# Redesigning a minibinder against FliT

A methionine on the target, the flagellar protein FliT from Alteromonadaceae, lies where the first two helices of a 76-residue minibinder come together on its surface. All structures and binding outcomes here are computed, and none has been tested experimentally.

Target: MKKNELNHALTPEPLRSINQEIAELLEQEDDGQKYAQLLGLVESRDNIIQSHLNALDGEPRRHFAEQELEVNNRLMEMAQSLLKSAKQDVTQFVRSQAAIKKYK

Starting binder: MSEEEEEKAEELAKEALRPDVKRSAGIVLNIITDEEEALEYLKELMRNFLKEFLPEEIVDEVVEEVFEEVLEELAQ

A model of the two together, with the target as the first chain:
Amino acid sequence: MKKNELNHALTPEPLRSINQEIAELLEQEDDGQKYAQLLGLVESRDNIIQSHLNALDGEPRRHFAEQELEVNNRLMEMAQSLLKSAKQDVTQFVRSQAAIKKYK
Amino acid sequence: MSEEEEEKAEELAKEALRPDVKRSAGIVLNIITDEEEALEYLKELMRNFLKEFLPEEIVDEVVEEVFEEVLEELAQ
């Protein structure tokens, strides 16, 4: 994930810092913990989002929420991709066991 | 799909979906004023993500179960 895709014109500085941490995480090799680490960063990110929304009213609040919904959807796609890769590893092992027991 | 494989896939989908539902709800409710409309939007969003993991016939059941759990938790 490129760090600029998580930022937008309205992204506050604390959120930009977490977005950078996410970008750095996504560039690392997955040692099996990347999904869990991403989820933790996304939770911290959400706490900042909710605090920021609470400080806004009316159209500014709605507009910020719209921008962050797009970012949220992209983050869910990234997390899904990581989880799908982990599921494929488990599936491959199960398929290997099933091939050995093909006459069941 | 075997019953055991289906149960594992369903469990993984539920665990992944709960935080997504909570986080997305907190954002969407600032956009969509009507709570029933927001709920249907959120459910459709989650169905679209789950289609990669589950057969369509059980996607609705997983989504409804997770939303019921999350809404009950938030009501506490």

That methionine is M76. Mutations always refer to the binder, and the residues they contact belong to FliT.

## Trial 1: A16G, R23Q

A16 grazes FliT's Y35 and L83, while R23 rests on V42 and D46 and hydrogen-bonds to N72. With A16G and R23Q, the binder is predicted to hold the target about as firmly, and the start remains the working design. The G16 backbone bonds to Y35, and Q23 to R45 and the V42 backbone, perhaps offsetting arginine's lost contacts.

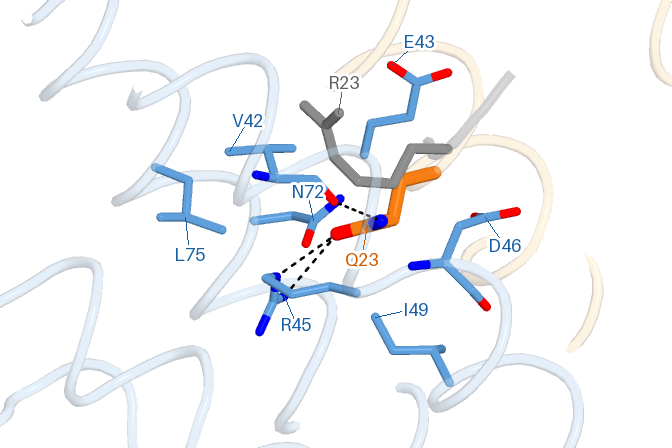
R23Q near FliT's V42, R45 and N72, with the old side chain gray, the new one orange and target residues blue. Only one of the repeated predictions is pictured each time, with dashes for its possible hydrogen bonds; some don't hold up in repeat predictions, and the text doesn't count them.

## Trial 2: A13F, A16S, L45N

A13 has no steady contact, A16 grazes the target, and L45 leans on M76. The triple mutant is predicted to outperform the working design and replaces it. F13 covers L83 and K87, N45 hydrogen-bonds to N73, and S16 has no lasting partner. Added nonpolar burial and the new bond may both help.

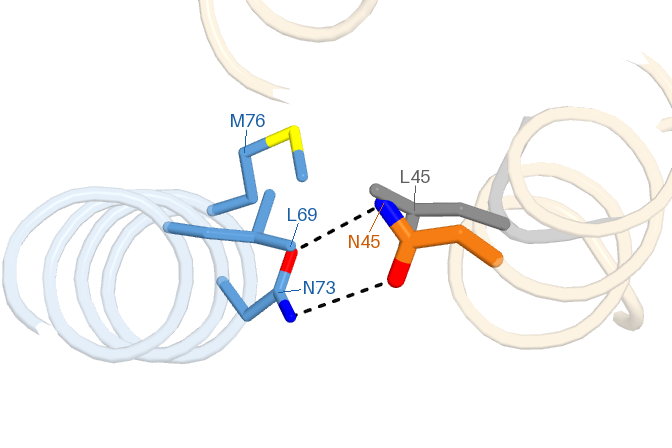
L45N near FliT's L69, N73 and M76, with the old binder laid onto the new pose.

## Trial 3: A9T, R23Q, I27R

A9 touches V94, R23 spans V42, D46 and N72, and I27 lies against A65, E68, L69 and N72. This variant is expected to bind far worse and is dropped. No reliable pose emerges. Since R23Q was tolerated earlier, a long, charged residue in I27's partly nonpolar seat is a plausible cause.

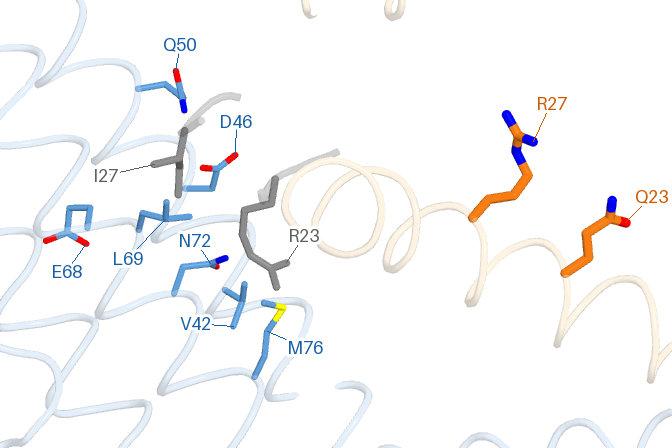
I27R and R23Q near FliT's D46, L69 and N72, with the variant laid onto the earlier pose.

## Trial 4: A25Q, F53M

A25 makes no steady contact; F53, in a loop, rests on L83 and K84, its backbone bonding to K87. The prediction for A25Q with F53M is much poorer binding. Q25 finds no partner, M53 moves to Q80, and the pose shifts, pulling the binder's N-terminus off T91 and V94. Either mutation could be responsible.

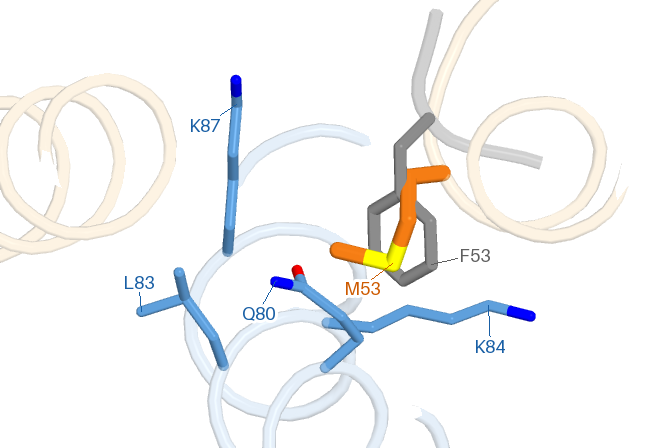
F53M near FliT's Q80, L83, K84 and K87.

## Trial 5: F13L, R23N

F13 covers L83 and K87, and R23 reaches V42, D46 and N72. With F13L and R23N, the modelled hold is far weaker. L13 loses its partners, N23 keeps only D46, and the pose shifts. Both replacements may be too small to span the original contacts.

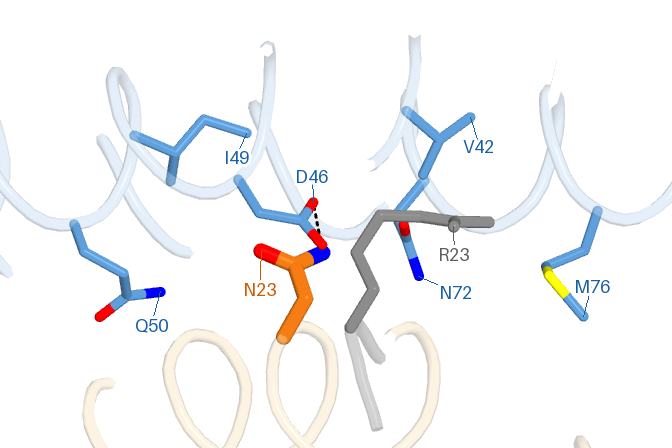
R23N near FliT's V42, D46 and N72.

## Trial 6: R23T, G26Q

R23 again starts on V42, D46 and N72, while G26 brushes Q50. The R23T and G26Q pair is predicted to underperform the working design badly. Q26 settles against Q50, but T23 touches only D46. Threonine probably lacks the reach, though glutamine could also crowd the helix.

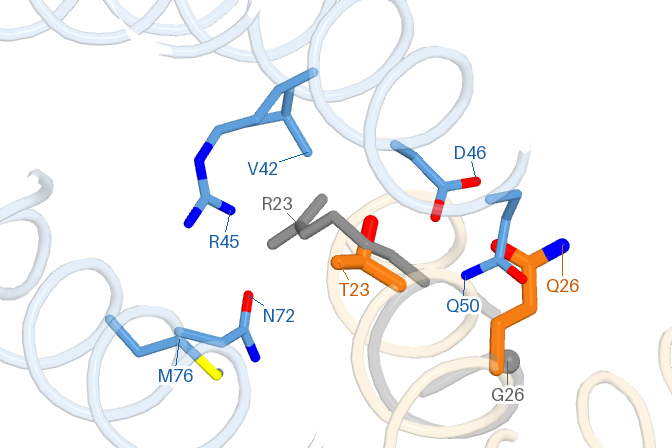
R23T and G26Q near FliT's V42, D46, Q50 and N72.

## Trial 7: N30F, F53Y

Binder N30 touches FliT's L53 and hydrogen-bonds to R61; binder F53 rests on L83 and K84. The double mutant is expected to bind far worse. F30 keeps both neighbors without the bond, Y53 moves to Q80, and the shifted pose loses contacts with V94. The added bulk may be hard to accommodate.

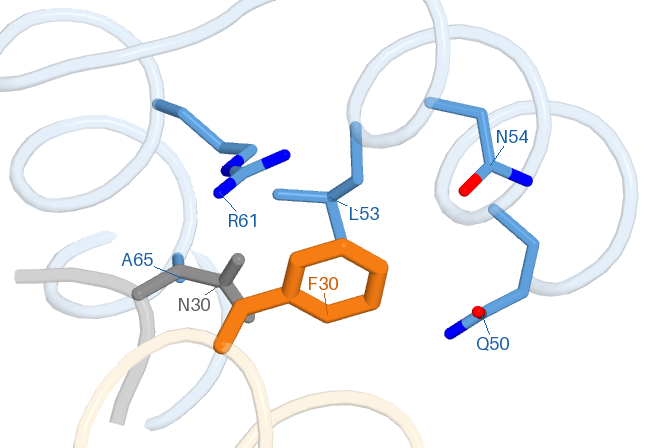
N30F near FliT's Q50, L53 and R61.

## Trial 8: L50Y, L74E

L50 only skims L83, and L74, on helix 3, has no steady contact. The computed verdict on L50Y with L74E is improved binding, and both join the working design. Y50 still skims L83 and E74 has no partner, so their own contacts do not explain the gain. Elsewhere, binder E5 forms a salt bridge with R95 and binder D20 returns to M76.

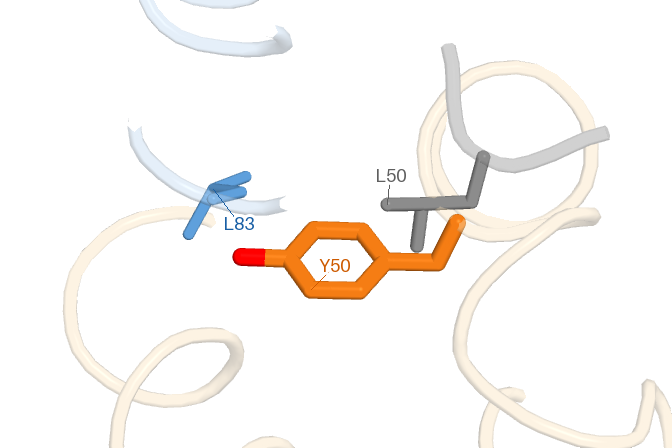
L50Y beside FliT's L83.

## Trial 9: D20Y, I27N

D20 touches M76, and I27 sits against A65, L69 and N72. With D20Y and I27N, the binder is predicted to hold less firmly. Y20 spreads across L39, V42, L75 and M76, and N27 bonds to the E68 backbone, but binder R23 loses V42 and N72. The new contacts may not repay that disturbance and the loss of isoleucine.

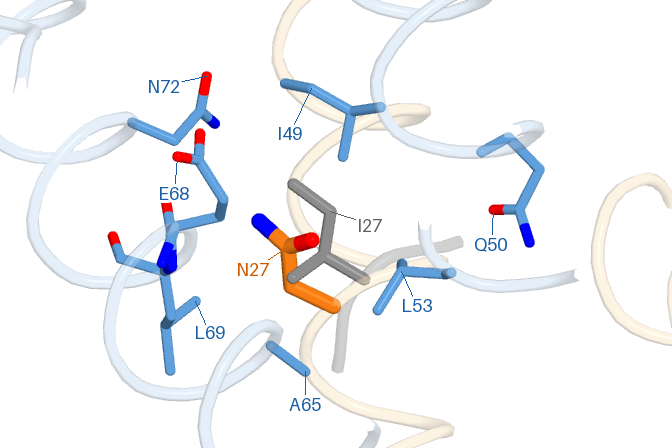
I27N near FliT's A65, E68, L69 and N72.

## Trial 10: F53M, E69K

F53 lies on L83 and K84; binder E69 has no steady contact. In the model, F53M with E69K performs like the working design and is not kept. M53 touches Q80 and L83, and K69 finds no partner. Methionine thus seems acceptable here, casting suspicion on A25Q in trial 4, although the background differs.

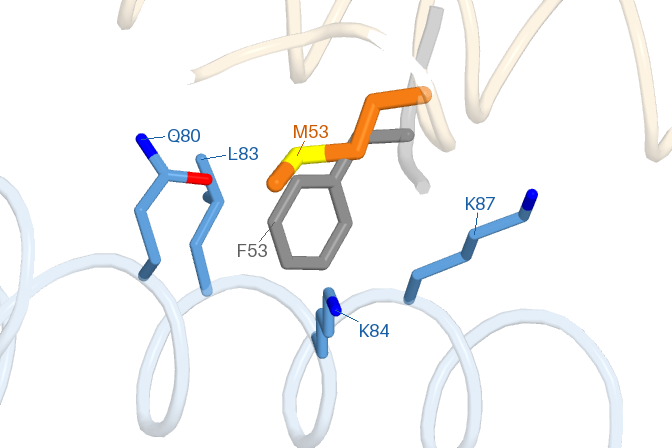
F53M near FliT's Q80, L83 and K84.

## Trial 11: S16D, N45Y, E52I

S16 now hydrogen-bonds to Y35 and N45 to N73, while E52 forms a salt bridge with K84. The variant is expected to bind about as well, leaving the working design unchanged. D16 keeps the Y35 bond, Y45 bonds to N72 and N73, and I52 touches K84 without charge pairing. Gains and losses may cancel.

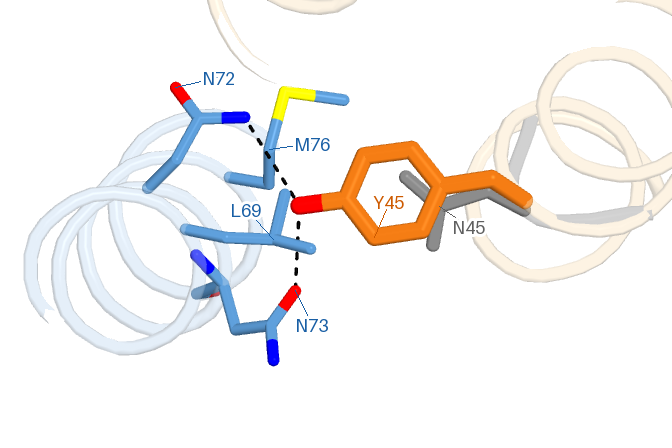
N45Y near FliT's L69, N72 and N73.

## Trial 12: E4V, S16D

E4 brushes V94, and S16 bonds to Y35. E4V with S16D leaves predicted binding essentially unaffected, and neither is kept. V4 has no lasting partner. D16 retains Y35 and adds a salt bridge with K87, but binder E5 loses its bridge with R95, possibly an even trade.

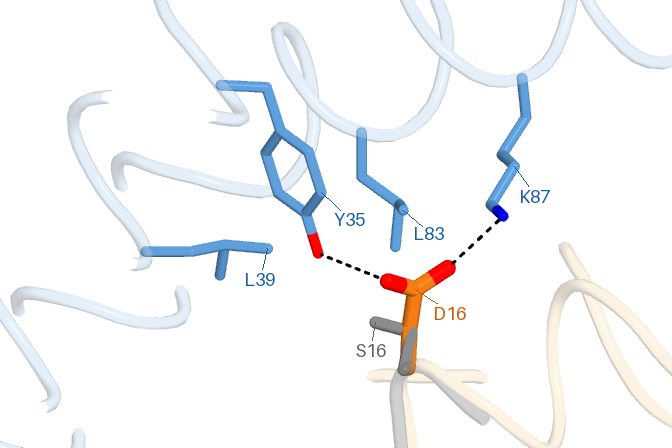
S16D near FliT's Y35, L83 and K87.

## Trial 13: K8A, P19V

K8 rests on V94, and P19 has no steady contact at this stage. With K8A and P19V, the modelled hold is firmer, and this becomes the working design. A8 only grazes V90 and V94 and V19 has no partner, but binder A9 gains K87 and binder L12 gains L83 and K87. Trimming lysine or removing a helix-disrupting proline may help helix 1 settle.

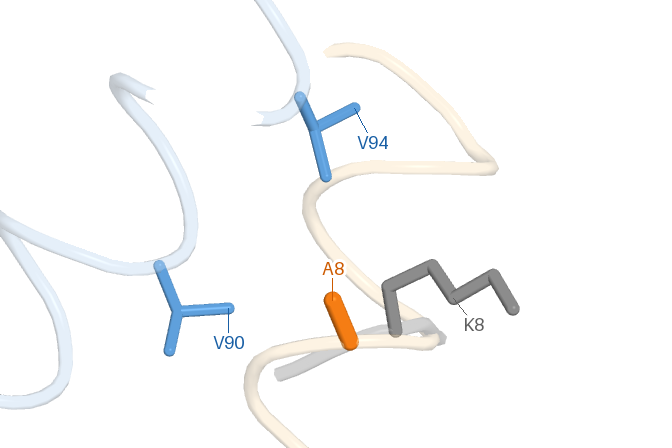
K8A near FliT's V90 and V94.

## Trial 14: A8E, I31E

A8 grazes V90 and V94, and I31 lies on A65, E66 and L69. The A8E and I31E pair is predicted to fall far short of the working design. E8 has no steady contact, while E31 leaves A65 and L69 and sits by R62 and E66. Repulsion from E66 and lost nonpolar contact probably contribute.

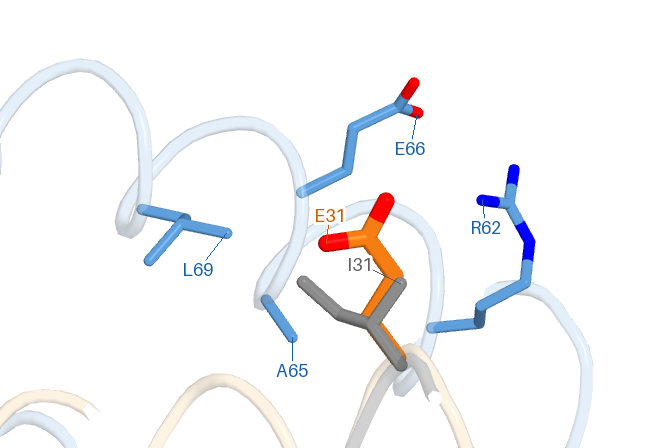
I31E near FliT's R62, A65, E66 and L69.

## Trial 15: A8M, Y41F

A8 skims the same valines; Y41 touches L69 and hydrogen-bonds to N73. This variant is expected to bind worse. M8 engages both valines, but binder L12 comes off L83 and A86. F41 keeps L69 without a hydroxyl for N73. Either loss could explain the decline.

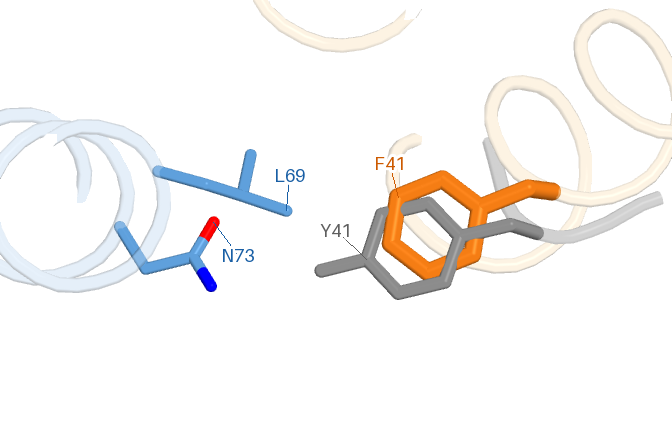
Y41F near FliT's L69 and N73.

## Trial 16: S24G, I31F, E52D

S24 hydrogen-bonds to N72, I31 covers A65, E66 and L69, and E52 pairs with K84. The forecast for the three mutations is poorer binding. F31 keeps isoleucine's partners and adds R62, but G24 loses its bond and the shorter D52 loses its salt bridge. Those polar losses likely outweigh any gain.

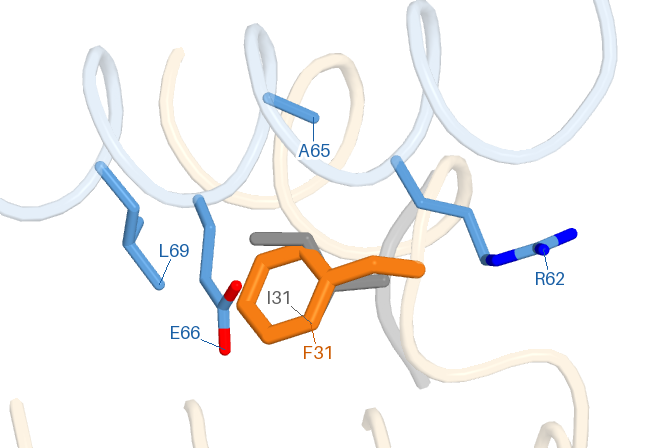
I31F near FliT's R62, A65, E66 and L69.

## Trial 17: E5T, I27N

E5 lies along T91 and V94 and pairs with R95; I27 touches A65, L69 and N72. With E5T and I27N, the predicted hold is much weaker. T5 loses R95, and N27 keeps only L69. This echoes trial 9 and suggests that position 27 prefers a nonpolar side chain.

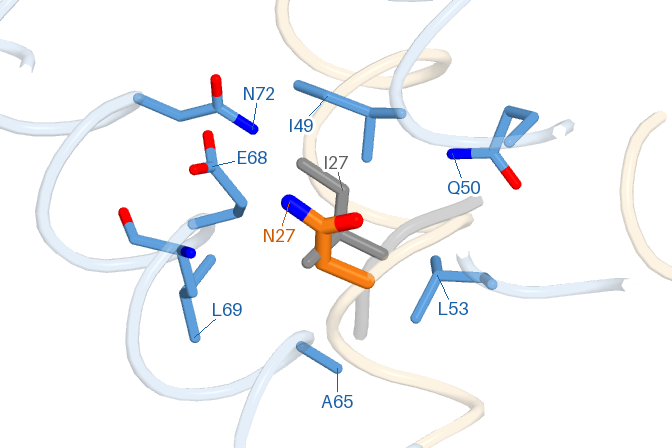
I27N near FliT's A65, L69 and N72.

## Trial 18: E5D, R23K

E5 contacts T91, V94 and R95, and R23 spans V42, D46 and N72. E5D with R23K is computed to trail the working design by a wide margin. D5 preserves the R95 salt bridge, whereas K23 retains only V42. Positive charge alone apparently cannot replace arginine's hydrogen-bonding head, though E5D may share the cost.

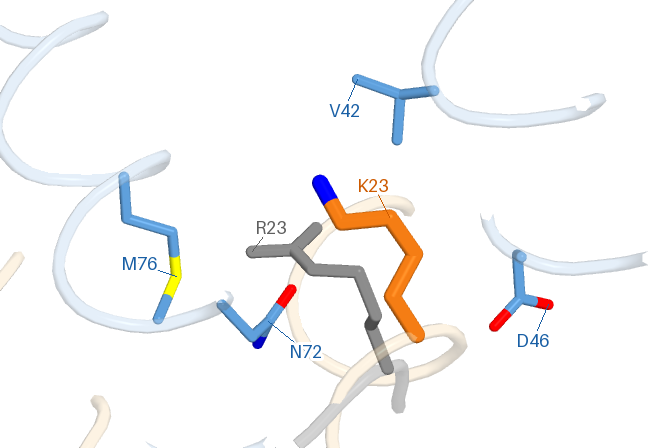
R23K near FliT's V42, D46 and N72.

## The final design

The best design comes from trial 13 and carries K8A, A13F, A16S, P19V, L45N, L50Y and L74E. It is predicted to bind far better than the start, with a confidently modelled interface.

Final binder: MSEEEEEAAEELFKESLRVDVKRSAGIVLNIITDEEEALEYLKENMRNFYKEFLPEEIVDEVVEEVFEEVLEEEAQ

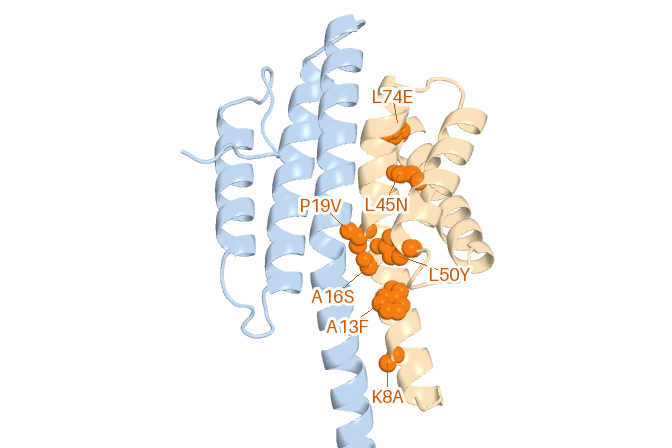
The final complex, with FliT pale blue, the binder pale orange and side chains that differ from the start as orange spheres.

## What FliT wants from a binder

Every trial combines mutations, so single-position preferences are inferences. The predictions favor nonpolar cover on FliT's helices: binder I27, V28 and I31 around target L69, binder M46 and F49 on target M76, and binder L12, F13 and F53 on target L83. Methionine can also serve at position 53.

They also favor polar groups that reach specific partners. Binder R23 and S24 bond to target N72, and binder Y41 and N45 to target N73. Binder position 16 meets target Y35 with serine or aspartate, while binder E5 and E52 pair with target R95 and K84. Alanine at 8 and valine at 19 appear helpful together, perhaps by seating helix 1.

The predictions argue against polar or charged residues at binder position 27, an acid at 31 beside target E66, and asparagine, threonine or lysine at 23, where glutamine is tolerated in only one of two combinations. Extra contacts alone do not assure better predicted binding, especially when existing ones are lost.